The target is the PpiC domain of the foldase PrsA from Caldanaerobacter subterraneus subsp. tengcongensis.

Target sequence: FEVMRARHILVADEKTAEDIYQRLMKGEDFAALAKEYSIDTATKDNGGDLGEFPHGVMVPEFEEAAFSLKLGEISKPVKTQYGYHIIKSEG

Starting minibinder sequence: SELIELYREFRRYLPNVPHVLIARLRDGRFYVMFRARGRQIVLTAPSPRSMVREIRRAARLARR

Modelled complex:
Amino acid sequence: FEVMRARHILVADEKTAEDIYQRLMKGEDFAALAKEYSIDTATKDNGGDLGEFPHGVMVPEFEEAAFSLKLGEISKPVKTQYGYHIIKSEG
Amino acid sequence: SELIELYREFRRYLPNVPHVLIARLRDGRFYVMFRARGRQIVLTAPSPRSMVREIRRAARLARR
């Protein structure tokens, strides 16, 4: 099974997600923004870390975006039933 | 793998929940996020066995 390593920032609304994406593109720290803005309490204090996860069994929108990223690439906001994710590929 | 086996256990206890995020965090914990009965639920646990217990508890609560 193919696995991916990534981190994410999860927020409730699109405007917040877009603002965070633009700030990341300007070089702001992913871990700092995750701690400040992410609503995923399980990961926000660890840089948004999701460690590793499998292909083929997860939320389709998240999976499609995550597995399309090049190493180190940051996604545009990804809408899922949980809100809006900003995903960074870690490998 | 442990993650695929955990997904199968999730399906077993929560068959009507169509989507889940399952991961193994760098600190070794297992992570499961899903939505049931209009609620966003996030579970973490140190082992596959303890995560299965958390999933079973969540499934009982979701049936109420």

All structures and effects on binding were computed by a prediction model, not measured.

## Step 1: Y7→H

The binder's Y7, in its first helix, rested against target V57. With Y7→H, the design came out behind the starting sequence in the prediction. Histidine still reached V57, and contacts elsewhere were both made and broken, so they offered no clear explanation. The starting design remained the current lead.

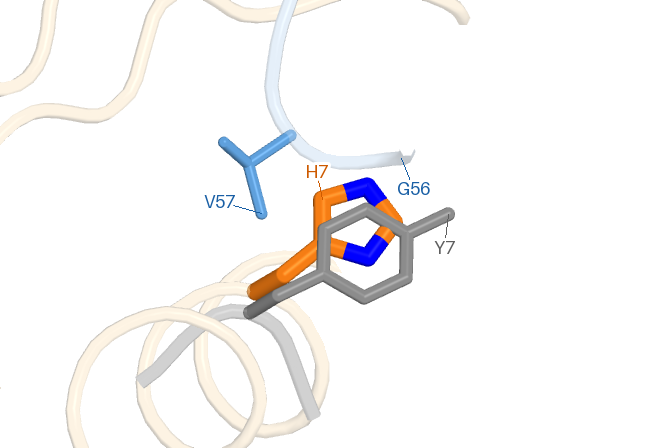
Binder Y7→H beside target G56 and V57, with the old side chain in gray, the new one in orange and target residues in blue. Only one of the repeated predictions is pictured each time, with dashes for its possible hydrogen bonds; the text goes by what most predictions agree on, which may be fewer bonds.

## Step 2: R29→Y/M33→Y

Both mutations lay in the binder's second strand, where R29 grazed target A42 and N46, and M33 lay against target L10, D40 and Y82, with a backbone hydrogen bond to the last. Predicted affinity fell, and the pair was dropped. Y33 kept the methionine's contacts, while Y29 found no steady partner and nearby binder R26 lost its backbone hydrogen bond to target D49. Either tyrosine could have been responsible.

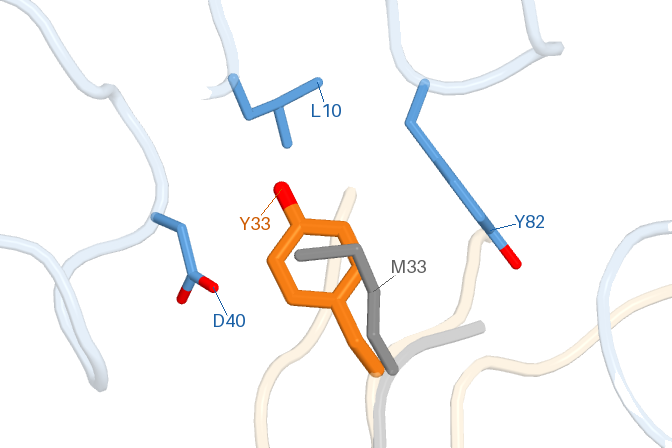
Binder M33→Y with target L10, D40 and Y82.

## Step 3: L21→M/R35→D

L21, on the binder's first strand, sat among target M58, V59, F62 and Y82, while R35, on its second, touched target Q81 and Y82. Together the mutations gave a slight predicted gain and were carried forward.

M21 kept the leucine's partners and also reached target H85, suggesting that a longer, unbranched side chain suited this largely hydrophobic pocket. Next door, binder I22 gained a backbone hydrogen bond with target V57. D35 touched only Y82. Neither mutation was tried alone, so the credit could not be divided.

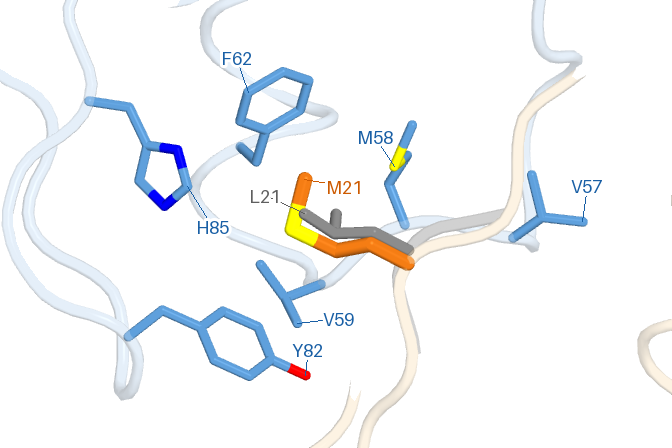
Binder L21→M among target M58, V59, F62, Y82 and H85.

## Step 4: M21→D/R24→Y

The binder's M21 occupied that pocket, and R24, farther along the strand, paired backbone to backbone with target E52. The double mutant was predicted to bind far more weakly than the current lead and could not be placed reliably on the target. Burying a charged aspartate among nonpolar side chains is costly and was a likely cause, although the tyrosine may have contributed.

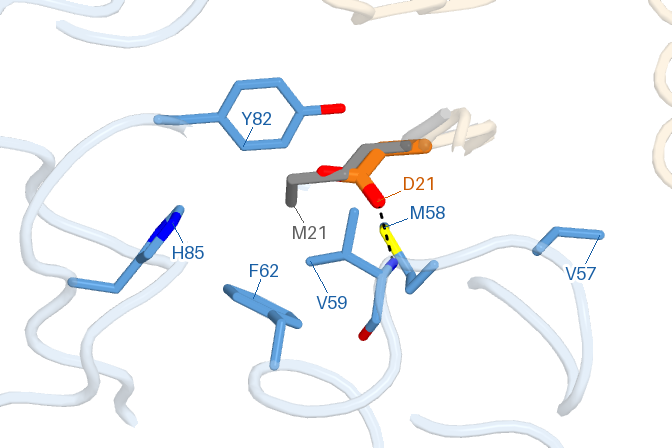
Binder M21→D with target M58, V59, F62, Y82 and H85.

## Step 5: I4→M

In the binder's first helix, I4 leaned on target P54. Methionine left predicted affinity about the same and was not adopted. It touched the same proline, so either nonpolar side chain appeared adequate. Elsewhere, target Y82 lost its contact with binder D35 and its hydrogen bond with binder Q40, at no evident cost.

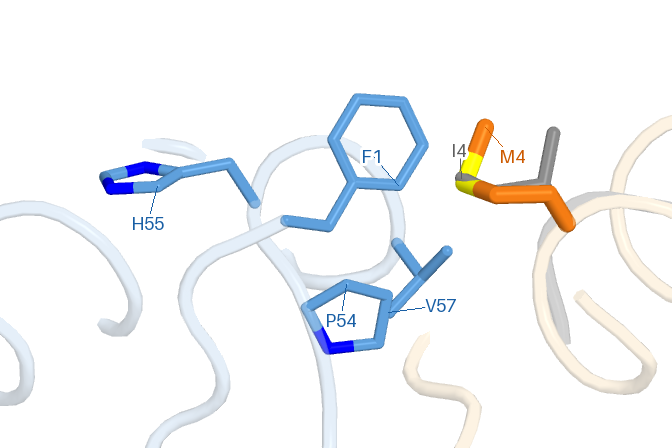
Binder I4→M near target F1, P54, H55 and V57.

## Step 6: Q40→I

Q40, on the binder's third strand, touched target Y82 and hydrogen-bonded to its backbone. The isoleucine variant came out slightly ahead in the prediction and became the current lead. I40 gave up the hydrogen bond but stayed against Y82. A nonpolar surface beside the tyrosine may have been worth a little more than a polar bond that had to compete with water.

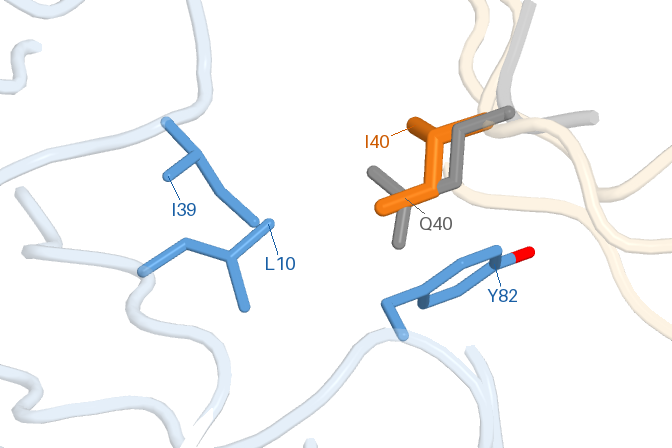
Binder Q40→I with target L10, I39 and Y82.

## Step 7: A23→L

The methyl group of A23, in the binder's first strand, met target F53. Replacing it with leucine brought a large predicted loss, and alanine stayed. No dependable bound arrangement emerged. The simplest inference was crowding: a strand lying this close to the target probably had no room for leucine.

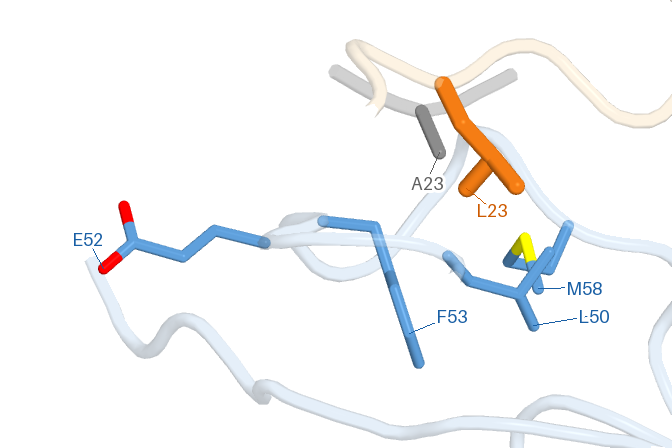
Binder A23→L with target L50, E52, F53 and M58.

## Step 8: A23→T/R24→M

This step changed both the binder alanine beside target F53 and the arginine whose backbone bonded to target E52. The result came out behind the current lead in the prediction.

T23 hydrogen-bonded to the backbone of target L50 and E52 and touched L50, F53 and M58. However, M24 lost the backbone pairing and only skimmed the target, and binder I22 no longer rested on target V57. The added contacts may not have repaid a poorer seating of the strand, which either mutation could have caused.

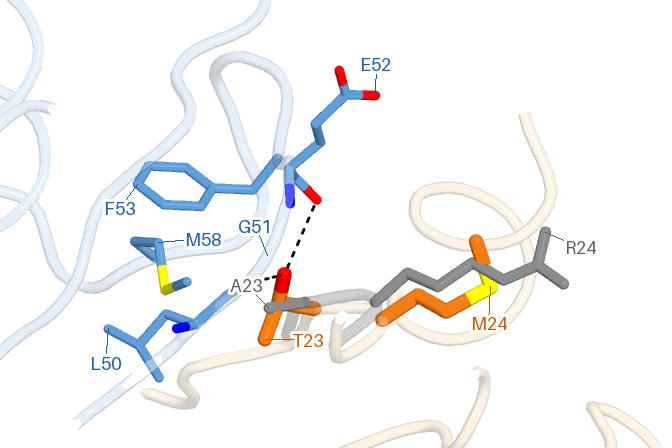
Binder A23→T/R24→M alongside target L50, G51, E52, F53 and M58.

## Step 9: R24→E

Here binder R24, the backbone partner of target E52, was mutated alone. Predicted affinity fell, so arginine was retained. E24 made only glancing contact with target L50, G51 and E52, the backbone bond was gone, and binder A23 shifted from target F53 to L50.

Repulsion between the glutamates may have played a part. Yet the bond had also vanished with neutral methionine in step 8, so a broader reading was that arginine helped hold the strand beside the acidic E52.

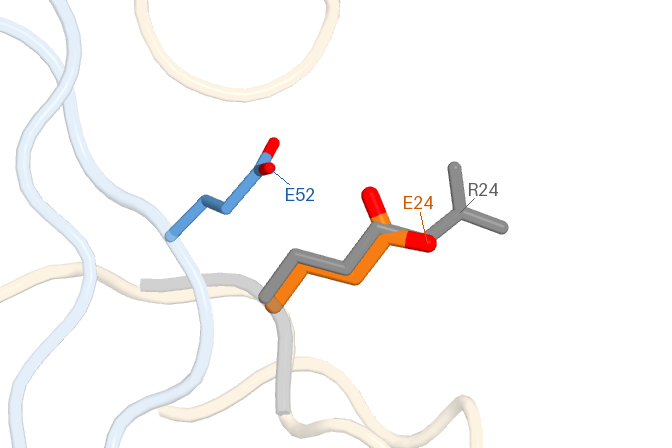
Binder R24→E next to target E52.

## Step 10: H19→D/A23→S

H19, in the loop before the binder's first strand, touched target V59, P60 and Q81 and made a backbone hydrogen bond to target Y82. Binder A23 still faced target F53. With both mutations predicted affinity rose, and this design became the current lead.

D19 let go of P60, kept the other contacts and added a hydrogen bond to Q81, whose amide is a natural donor to a carboxylate. S23 stayed against F53 and hydrogen-bonded to the backbone of target L50. Serine plausibly supplied a hydroxyl without the bulk of threonine or leucine, though this step could not separate its effect from the aspartate's.

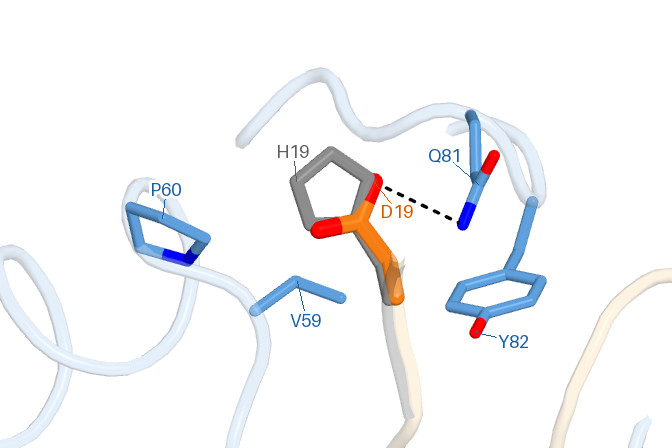
Binder H19→D with target V59, P60, Q81 and Y82.

## Step 11: R24→Y/Y31→I

Y31, on the binder's second strand, hydrogen-bonded to target D40 and spread across D40, A42, T43 and L50, while binder R24 paired with target E52. Mutating both put the design far behind the current lead in the prediction, with its position on the target uncertain. Isoleucine lacks tyrosine's broad ring and hydroxyl, which could explain the loss. However, R24→Y had also been part of the large loss in step 4, so Y31→I could not be singled out.

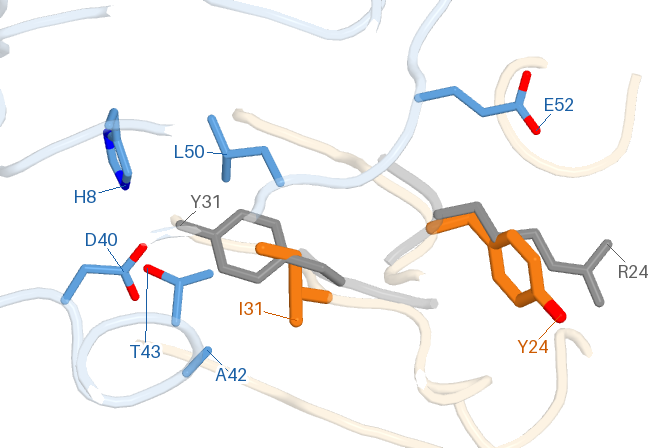
Binder R24→Y/Y31→I with target D40, A42, T43, L50 and E52.

## Step 12: M33→L/F34→Y

Binder M33 contacted target L10 and Y82, bonding to the latter through its backbone, while its neighbour F34 hardly reached Y82. The mutations made no appreciable difference to predicted binding and were not kept. L33 still touched Y82 but lost L10 and the hydrogen bond, and Y34 remained peripheral. Binder S23 also parted from target F53. A new contact between binder I40 and target I39 may have offset these losses.

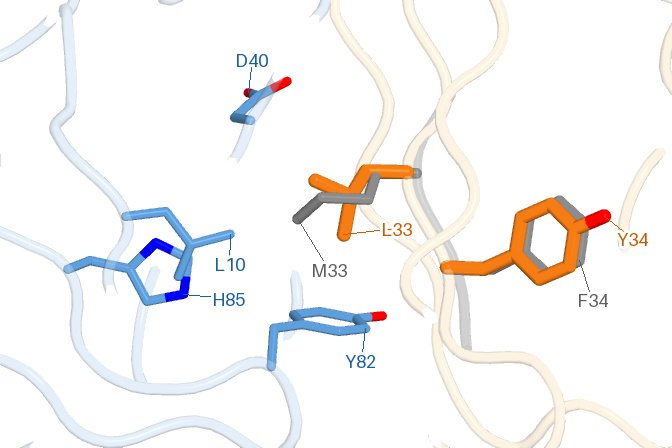
Binder M33→L/F34→Y with target L10, D40, Y82 and H85.

## Step 13: I40→V

This mutation trimmed a carbon from binder I40, which lay against target Y82. Predicted affinity held roughly level, and the current lead kept isoleucine. Valine still reached Y82, suggesting that the smaller nonpolar side chain sufficed. Elsewhere, binder V42 lost touch with target A42, and binder R26 formed a salt bridge with target E90.

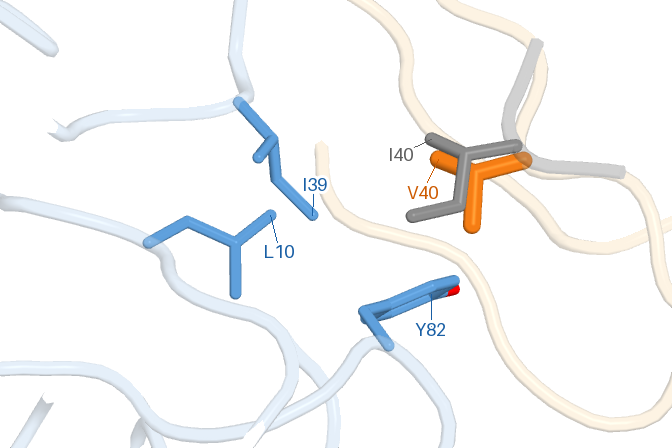
Binder I40→V near target L10, I39 and Y82.

## Step 14: D19→H

Binder D19, which touched target V59 and hydrogen-bonded to target Q81 and Y82, was returned to histidine while S23 stayed in place. This variant was predicted to bind more weakly than the current lead. H19 regained target P60 but lost the hydrogen bond to Q81. The reversal isolated a contribution from the aspartate, most likely through that bond.

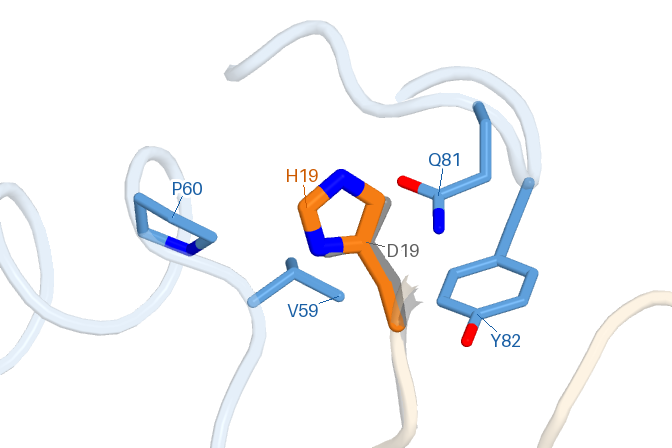
Binder D19→H with target V59, P60, Q81 and Y82.

## The final design and what the predictions favor

The best design was that of step 10, carrying H19→D/L21→M/A23→S/R35→D/Q40→I. It was predicted to bind far more tightly than the starting design, and its interface was modelled with confidence.

Final sequence: SELIELYREFRRYLPNVPDVMISRLRDGRFYVMFDARGRIIVLTAPSPRSMVREIRRAARLARR

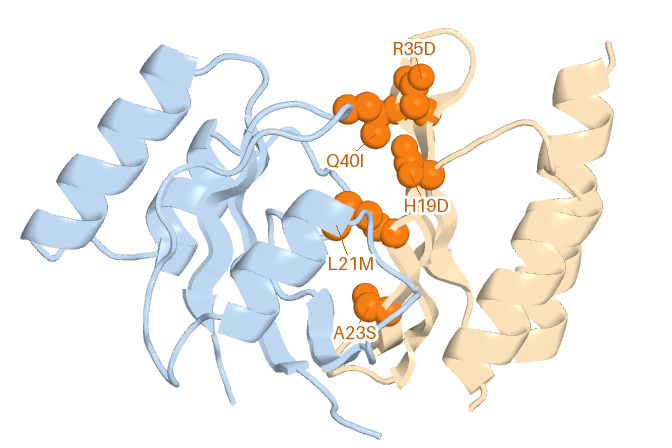
The final complex, with the target in pale blue, the binder in pale orange and side chains that differ from the start as orange spheres.

Against this target, the predictions favor a closely seated binder strand whose backbone pairs with target V57 at position 22 and target E52 at position 24. Binder position 21 needs a hydrophobic side chain, such as methionine, for the pocket of target M58, V59, F62, Y82 and H85. Position 23 is best kept small, as serine or alanine, and position 24 as arginine. In the preceding loop, aspartate is preferred to histidine at position 19, beside target Q81.

On the neighbouring strands, the favored design keeps Y31 against target D40 and L50, and surrounds target Y82 with M33, D35 and a nonpolar residue at 40, where isoleucine and valine serve about equally.

The clearest things to avoid in the binder are leucine-sized bulk at 23, glutamate at 24 and histidine at 7. A charge at 21, tyrosine at 24, loss of the tyrosine at 31, and tyrosines at 29 and 33 are also suspect, although their predicted losses came only from paired mutations.